Q: The starting design is an antibody Fv against the UPF0235 protein DCC88_12270 of Spirobacillus cienkowskii.

Target: MTIPTTIKIKVTTRAKTEKIKQEVLPDNSIFLRVYVTAPPEDGKANDAVIKLIAKSFGVSKSSVSIIKGQTSREKVLEIK

Starting design: VH: QVQLVQSGGEVKKPGASVKVSCKASGYLSDIYAISWVRQAPGQGLEWMGWIDPSDDKGKYAQKVQGRVSMTIDTHTSTANMELRSLRSDDTAVYYCAKLLILLLRSGKTYQMDVWGQGTTVTVSS VL: DVVMTQSPLSLPVTLGQPASISCRSSQSLVDSNGNNQLSWFQQRPGQSPRRLIYKASNRASGVPDRFSGSGSGTDFTLKISRVEAEDVGVYYCMQTLQLPLTFGGGTKVEIK

This is the structural model for those sequences.
């Protein structure tokens, strides 16, 4: 059994293109800025975030879950 | 699904240079880079190096240090590897592969998942 | 550099029988999150490598469940529960804990 990777992200919805950027904070902690074209409504942005992260990390969508911040632009993901 | 498509095979003489290109279909993001691996005929896999787009720093395998240059153009999603001063023992299939930078509580680790189709470089006199 | 040692170098197997490949690292592959940073790749004849397993035991998308990975620290195993004809090829382990990335020498699986 592996231990899942936990990643903090900030989501921008209705972006012109999908992309992920790495950010390093002054305390050397790391988070990802995640840009999706989907609107925020009806879980569409969350679905797009999960798809984009899974594609980028080379894992199945079922390996990616939002464990905190379901309705917030600041989220915590778990990646198995 | 990210796909990596490499340039065609090449035949070179000793002392020449070769440039192999690798185009990613899809997006190129700050959390991954293109890494290069080669395989001599009948031999195993040898990691050659990479350029991390987040800091523009490269790390090359010692055997090719000084002879190799790697670049990545995020606008075109294209990576290039140039190997100079070719020798017969540089004959190999050259692969690009997606190298994901995985964030940890302390530091980073890596994942290599998608590989290009390979580019055969033959160095003969 | 982390040295990766595979055994056996050649593994003839009978169709439908299990196969087991060993990989050993010169240092622990456990990362700061407690995960073992070890991947397994399959290279079929004439093809590029394909990832089978990551983090020692996670199957990559689309990999049949007859492939399983196990082990921790410095000792790792890839198992094929029932070898099929399409499983012929060379299998490599690779550590993903630190640069430079390093591979095992490979294990050639063939049907006898």
């Amino acid at each position: 059994m592996t231990i899942p990777t936990t990643i903090k992200i900030k989501v921008t919805t209705r972006a012109k293109t999908e992309k992920i950027k790495q950010e390093v904070l002054p305390d050397n902690s790391i988070f990802l800025r995640v840009y999706v074209t989907a609107p925020p409504e009806d879980g569409k942005a969350n679905d797009a975030v999960i798809k984009l992260i899974a594609k980028s990390f080379g894992v199945s969508k079922s390996s990616v879950s939002i464990i905190k911040g379901q309705t917030s632009r600041e989220k915590v993901l778990e990646i198995k | 699904q990210v796909q990596l498509v490499q340039s065609g095979g090449e035949v070179k003489k000793p002392g020449a240079s070769v440039k192999v290109s690798c185009k990613a279909s899809g997006y190129l993001s700050d959390i991954y880079a293109i890494s290069w691996v080669r395989q001599a005929p009948g031999q195993g896999l040898e990691w050659m190096g990479w350029i991390d787009p987040s800091d523009d720093k490269g790390k090359y395998a010692q055997k090719v240090q000084g002879r190799v240059s790697m670049t990545i153009d995020t606008h075109t999603s294209t990576a290039n590897m140039e190997l100079r001063s070719l020798r017969s023992d540089d004959t190999a299939v050259y692969y690009c592969a997606k190298l994901l930078i995985l964030l940890l509580r302390s530091g980073k680790t890596y994942q290599m998942d998608v590989w290009g189709q390979g580019t055969t470089v033959t160095v003969s006199s | 550099d982390v040295v990766m040692t595979q055994s056996p170098l050649s593994l003839p197997v009978t169709l439908g029988q299990p196969a087991s490949i060993s990989c050993r690292s010169s240092q622990s592959l456990v990362d700061s999150n407690g995960n073992n940073q070890l991947s397994w790749f399959q290279q079929r004849p004439g093809q590029s490598p394909r990832r089978l397993i990551y983090k020692a035991s996670n199957r990559a998308s689309g990999v049949p469940d007859r492939f399983s990975g196990s082990g921790s620290g410095t000792d790792f195993t890839l198992k094929i529960s029932r070898v099929e004809a399409e499983d012929v090829g060379v299998y490599y382990c690779m550590q993903t804990l630190q640069l430079p990335l390093t591979f095992g020498g490979g294990t050639k699986v063939e049907i006898k």

How does it sit?

A: VH Tyr27, Ile31, Lys98, Leu100 and Leu102 gather around the target's Lys55–Phe57 helical stretch. VH Asp30, Ile31 and Leu103 reach target strand residues Lys21, Ile20 and Ile30. VL meets the target's Thr2, Ile3, Gly58, Val59 and Lys80. Numbering is sequential along each chain, and VH or VL marks binder residues. All structures and outcomes here are computed predictions, not measurements.

Q: Does the first trial, VH Tyr27Ile/Leu103Lys/Arg105Thr, improve binding, or is it a liability?

A: It improves predicted binding and becomes the running best. VH Ile27 keeps target Leu52, loses Lys55, and rests against Ser56 where tyrosine made a hydrogen bond. VH Lys103 touches target Ile30 as leucine did, and VH 105 still has no lasting contact. No single substitution can be credited.

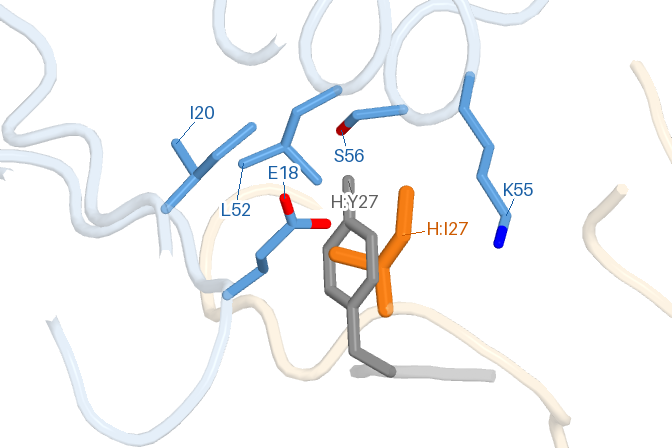
VH Tyr27Ile near target Leu52, Lys55 and Ser56, with the old side chain gray, the new orange and target residues blue. In every panel, a dashed line is a polar contact in that particular model; some don't hold up in repeat predictions, and the text doesn't count them.

Q: Is the VL Ser61Gly version a better binder than the running best?

A: No, they are predicted to be on par, so serine stays. Neither residue makes steady contact with the target.

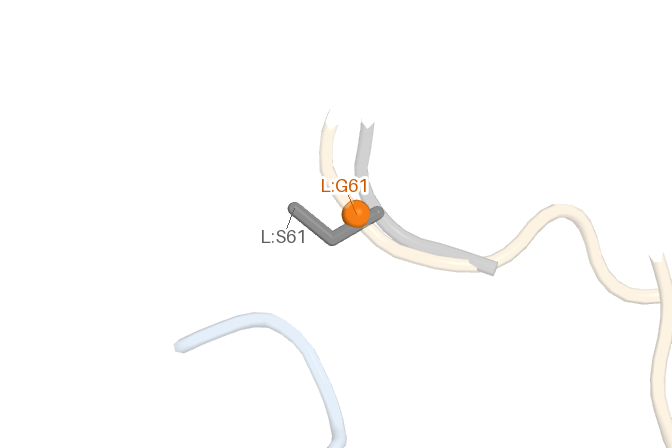
VL Ser61Gly, with no target residue close enough to draw.

Q: Which way does affinity move with VH Tyr32Glu?

A: Upward in the prediction, and glutamate is kept. It grazes target Ser56, whereas tyrosine had no steady partner. VH Leu100 and Leu102 gain packing on target Ser56 and Leu32, and VH Lys103 gains a backbone hydrogen bond to target Gln22. VH Ile31 loses target Phe57, and VL Lys55 and Asn58 lose target Thr2. The benefit may come from the loops resettling.

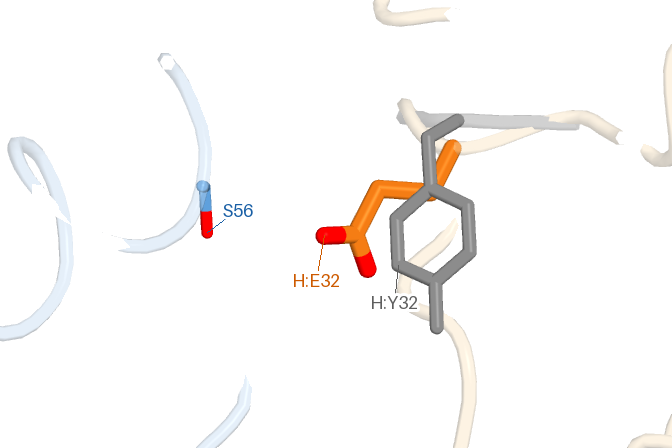
VH Tyr32Glu beside target Ser56.

Q: True or false: with VH Leu104Asp/VL Asn33Asp, binding falls short of the running best.

A: True, it is predicted to bind far less well. VH Leu104 brushed target Ile30, and VL Asn33 target Ile3 and Thr5; the variant cannot be reliably placed. Carboxylates beside isoleucines may be costly, but the two effects are not separated.

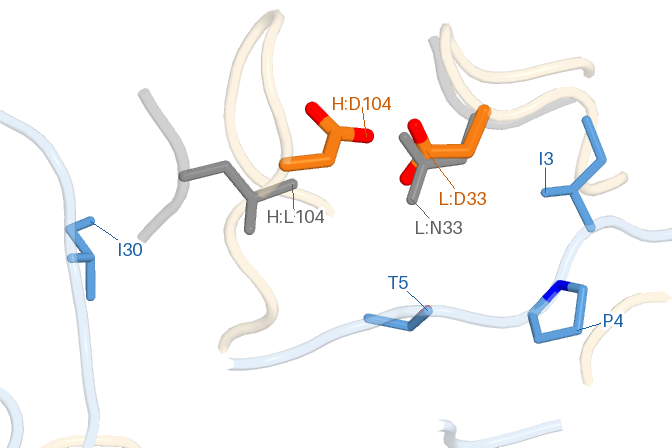
VH Leu104Asp/VL Asn33Asp overlaid on the earlier pose, near target Ile3, Thr5 and Ile30.

Q: Would VH Asp113Gln make binding worse or better?

A: Worse, as modelled. Aspartate only skimmed target Phe57 and Gly58, while glutamine hydrogen-bonds to the backbone of Ser56 and Phe57. VL Asn58 regains target Thr2, but VH Leu100 and Leu102 lose target Ser56 and Leu32. The new bonds apparently do not repay the lost packing or charge.

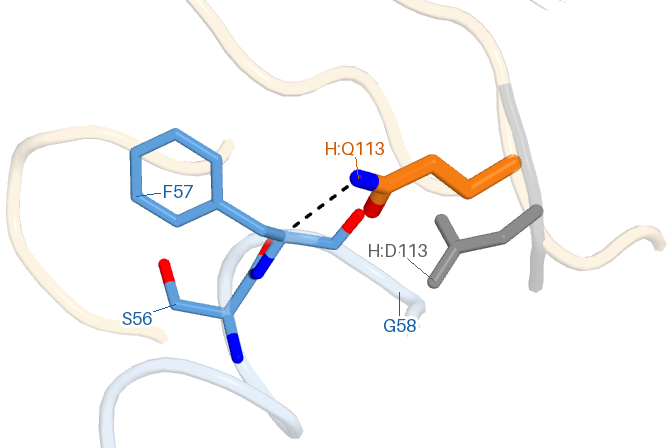
VH Asp113Gln with target Ser56, Phe57 and Gly58.

Q: Would VH Glu32Asp/Asp113Asn disrupt binding?

A: Yes, predicted binding is severely disrupted, leaving no dependable pose. One substitution shortens the acid near target Ser56, and the other removes a charge near target Phe57 and Gly58. Those light contacts hardly explain so large a drop.

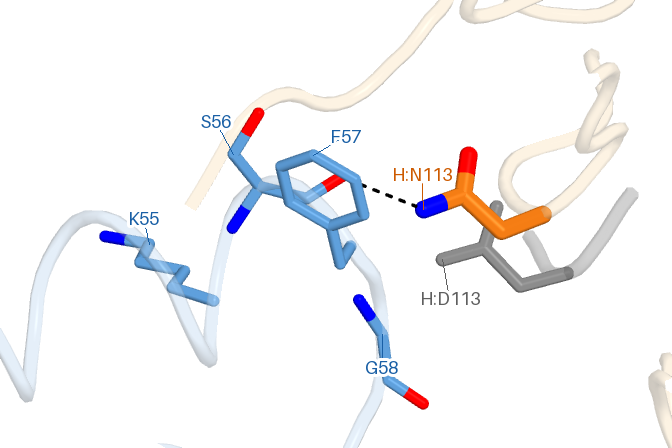
VH Asp113Asn near target Lys55 through Gly58.

Q: Is VH Ile31Leu/VH Leu100Trp/VL Asn35Met an improvement or a liability?

A: A large predicted liability, with the docking uncertain. VH Ile31 lay against target Ile20 and Gln22, VH Leu100 against target Ser56 and Phe57, and VL Asn35 hydrogen-bonded to the target's Ile3 backbone. Tryptophan may crowd the helix, and methionine lacks asparagine's bonding amide.

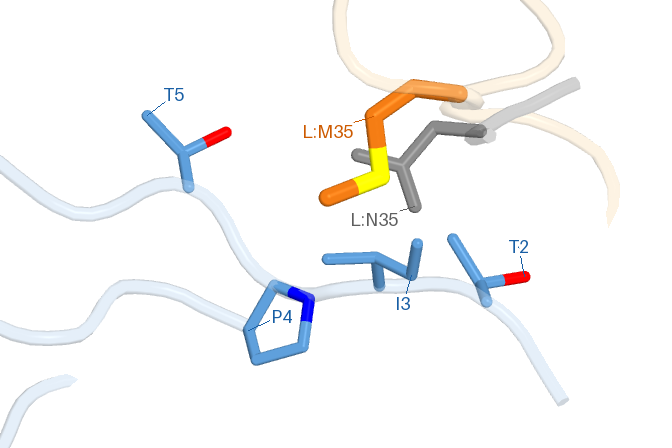
VL Asn35Met near target Thr2 through Thr5.

Q: Does VH Asp113His make a better binder than the running best?

A: No, a poorer one is predicted. Histidine presses more closely on target Gly58, and VL Asn58 regains target Thr2, but VH Leu100 and Leu102 lose the same packing as with glutamine. Both results suggest that aspartate's small size or negative charge matters.

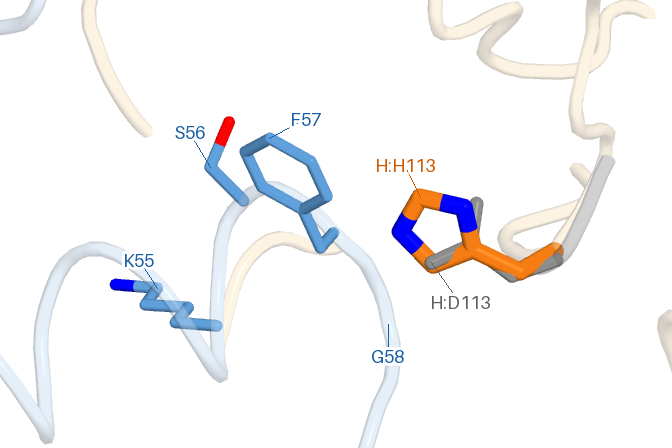
VH Asp113His near target Lys55 through Gly58.

Q: Where does affinity go with VH Ile31Asp?

A: Steeply downward in the prediction, and no convincing pose remains. Isoleucine nestled against target Ile20 and Gln22. A charge probably cannot replace that nonpolar packing, since burying it means stripping away water.

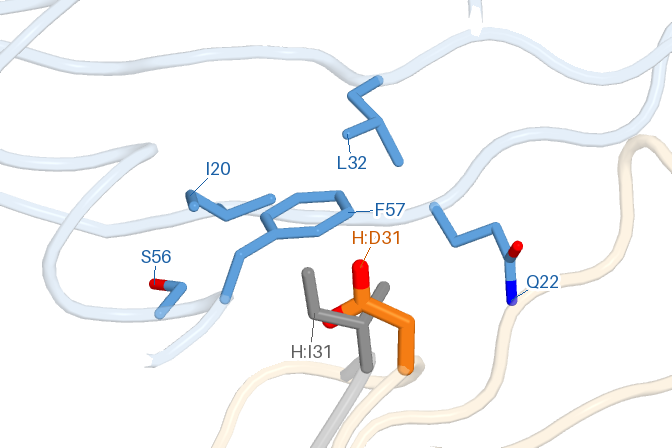
VH Ile31Asp overlaid on the earlier pose, among target Ile20, Gln22, Leu32 and Phe57.

Q: True or false: VH Asp30Asn/VH Ile101Thr/VL Tyr54Asn weakens binding.

A: True, modelled binding is much weaker and the placement unclear. VH Asp30 paired backbones with target Ile20 and touched Lys21, VH Ile101 grazed target Gln22, and VL Tyr54 covered target Val59. Losing the acid beside a lysine, or the ring over a valine, could be responsible.

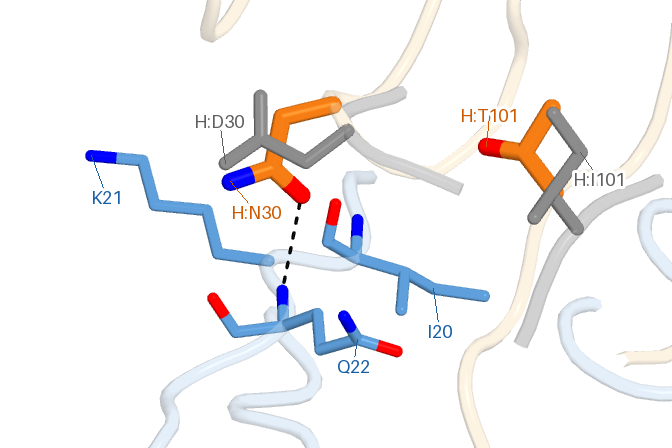
VH Asp30Asn/Ile101Thr with target Ile20, Lys21 and Gln22.

Q: Hypothetically, would VH Leu104Gln/VL Asp31Asn bind worse or better?

A: Far better by prediction, making it the running best. Leucine only brushed target Ile30; VH Gln104 packs there and hydrogen-bonds to the target's Asn28 backbone. VH Thr105 also bonds to target Asn28, and VH Glu32 settles against target Ser56 as VH Leu100 leaves it. VH Leu102 trades target Leu32 for Ile30. VL 31 has no steady contact either way, so glutamine's amide is the likelier cause, though it is not tested alone.

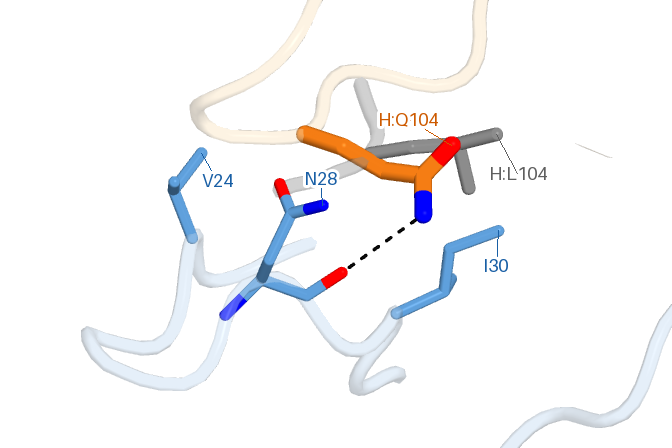
VH Leu104Gln with target Val24, Asn28 and Ile30.

Q: Would VH Leu100His/VH Leu102Trp/VL Tyr54Leu disrupt binding?

A: Yes, badly in the prediction, with no trustworthy pose. Both leucines leaned on target Phe57, VH Leu102 also on target Ile30, and the tyrosine on target Val59. Added polarity and bulk may spoil the hydrophobic fit, and the lost VL ring could contribute.

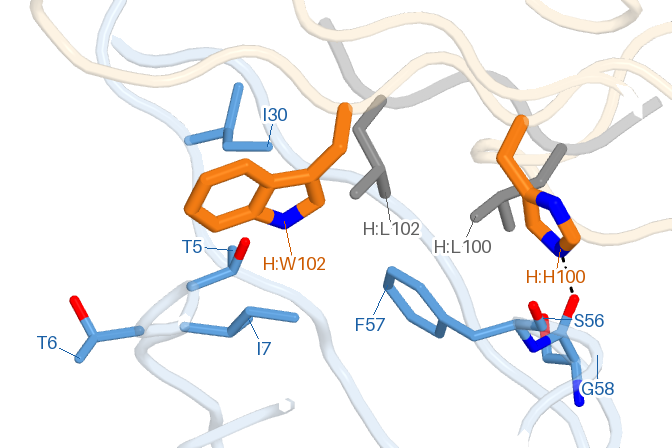
VH Leu100His/Leu102Trp near target Ile7, Ile30 and Phe57.

Q: Does VH Ile101Val/VH Thr105Arg/VL Thr96Ile help binding or hinder it?

A: It helps predicted binding, and all three carry forward. VH Arg105 keeps the backbone bond to target Asn28, loses threonine's other bond there, lies along Pro26 and Asn28, and bonds to Pro26's backbone. VH Lys98 adds a bond to the target's Lys55 backbone. VH Val101 still skims target Gln22, and VL 96 remains without a steady partner. Arginine had no lasting contact in the starting design, so its reach may pay only after the intervening changes.

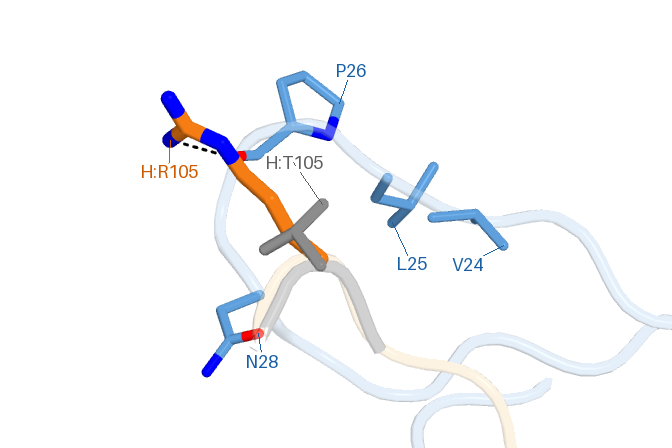
VH Thr105Arg with target Val24, Leu25, Pro26 and Asn28.

Q: Is VH Lys98Tyr/VL Gly34Thr a better binder than the running best?

A: No, it is predicted to be far poorer, and its position is unresolved. VH Lys98 bonded to the backbone of target Lys55 and Ser56, and VL Gly34 grazed target Ile3. Lysine's ammonium suits carbonyls at a helix end, which tyrosine probably cannot match; replacing glycine may also strain the VL loop.

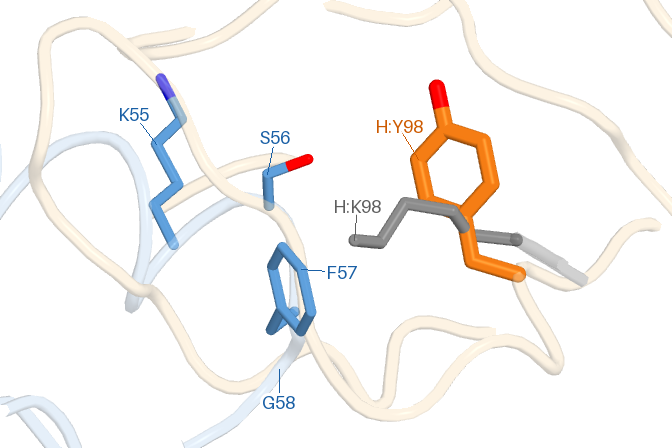
VH Lys98Tyr overlaid on the earlier pose, near target Lys55 through Gly58.

Q: Which direction does affinity take with VH Glu32Tyr/VL Tyr54Asn?

A: Sharply downward, as computed. VH Tyr32 still touches target Ser56, now bonding to its backbone. VL Asn54 loses tyrosine's packing on target Val59 and its bond to the Lys80 backbone. VH Ser29, Asp30 and Ile31 also lose contacts with target Ile20, Lys21 and Leu32, respectively. Tyrosine was the weaker choice at VH 32 earlier, so both substitutions may hurt.

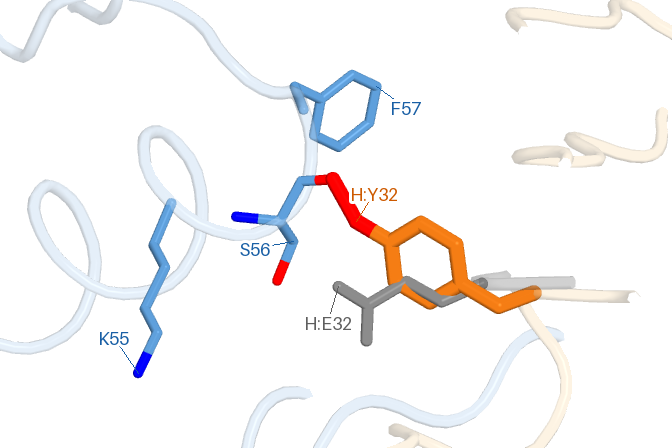
VH Glu32Tyr with target Lys55, Ser56 and Phe57.

Q: True or false: VH Asp30Asn/Glu32Phe/Leu102Asp no longer binds as well as the running best.

A: True, predicted binding is far weaker, with no reliable arrangement. The trial removes the acid beside target Lys21 and the carboxylate bonded to Ser56. It also puts a charge where leucine met target Ile30 and Phe57. Any of these could be costly.

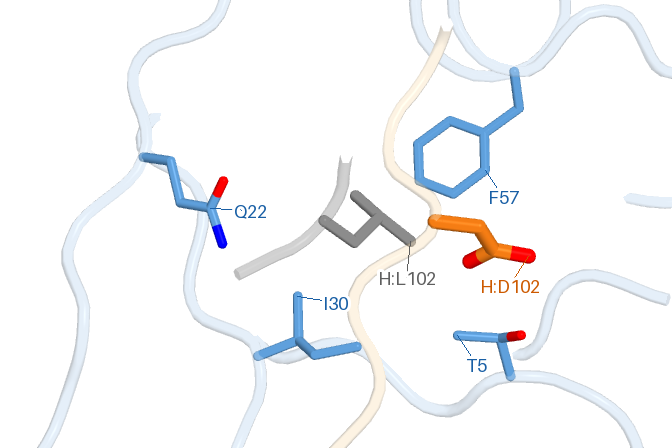
VH Leu102Asp overlaid on the earlier pose, near target Ile30 and Phe57.

Q: Would VH Lys103Leu/VL Asn58Asp leave binding worse or better?

A: Far worse in the prediction, and the pose is uncertain. VH Lys103 lay against target Gln22 with a backbone hydrogen bond, and VL Asn58 touched and bonded to target Thr2. Both substitutions make the binder more negative and may suit these polar partners less well.

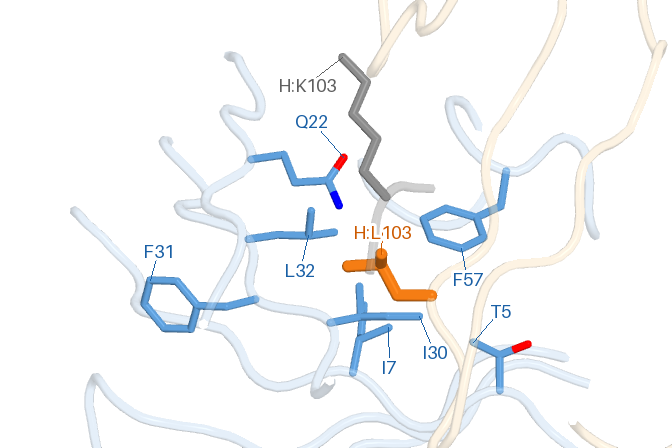
VH Lys103Leu overlaid on the earlier pose, near target Gln22, Ile30 and Leu32.

Q: Which design is best overall?

A: The one with VH Tyr27Ile/Tyr32Glu/Ile101Val/Leu103Lys/Leu104Gln and VL Asp31Asn/Thr96Ile, with VH 105 back to arginine. It is predicted to bind far better than the start, through a confidently modelled interface.

Final design: VH: QVQLVQSGGEVKKPGASVKVSCKASGILSDIEAISWVRQAPGQGLEWMGWIDPSDDKGKYAQKVQGRVSMTIDTHTSTANMELRSLRSDDTAVYYCAKLLVLKQRSGKTYQMDVWGQGTTVTVSS VL: DVVMTQSPLSLPVTLGQPASISCRSSQSLVNSNGNNQLSWFQQRPGQSPRRLIYKASNRASGVPDRFSGSGSGTDFTLKISRVEAEDVGVYYCMQILQLPLTFGGGTKVEIK

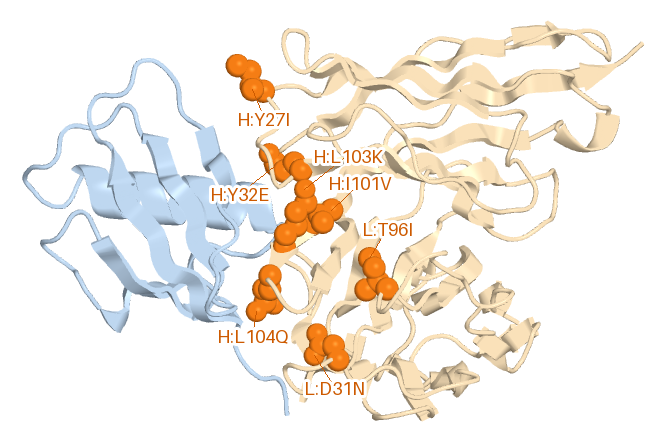
The final complex, with the target pale blue, the binder pale orange and side chains that differ from the start as orange spheres.

Q: What does this target want from a binder?

A: The predictions favor an aliphatic center: VH Ile31 on target Ile20 and Leu32, and VH Leu100 and Leu102 on target Phe57. Around it they favor long polar side chains: VH Glu32 and Lys98 at the helix end, VH Lys103 on target Gln22, and VH Gln104 and Arg105 on the target's Pro26–Asn28 loop. They also favor keeping VH Asp113, aromatic VL Tyr54 on target Val59, and the amides of VL Asn35 and Asn58 at the target's N-terminus.

Single substitutions argue against aspartate at VH 31, tyrosine at VH 32, and glutamine or histidine at VH 113. Combined trials suggest, less certainly, avoiding acids near target Ile30, bulky rings at VH 98, 100 and 102, and loss of the VL Tyr54 ring.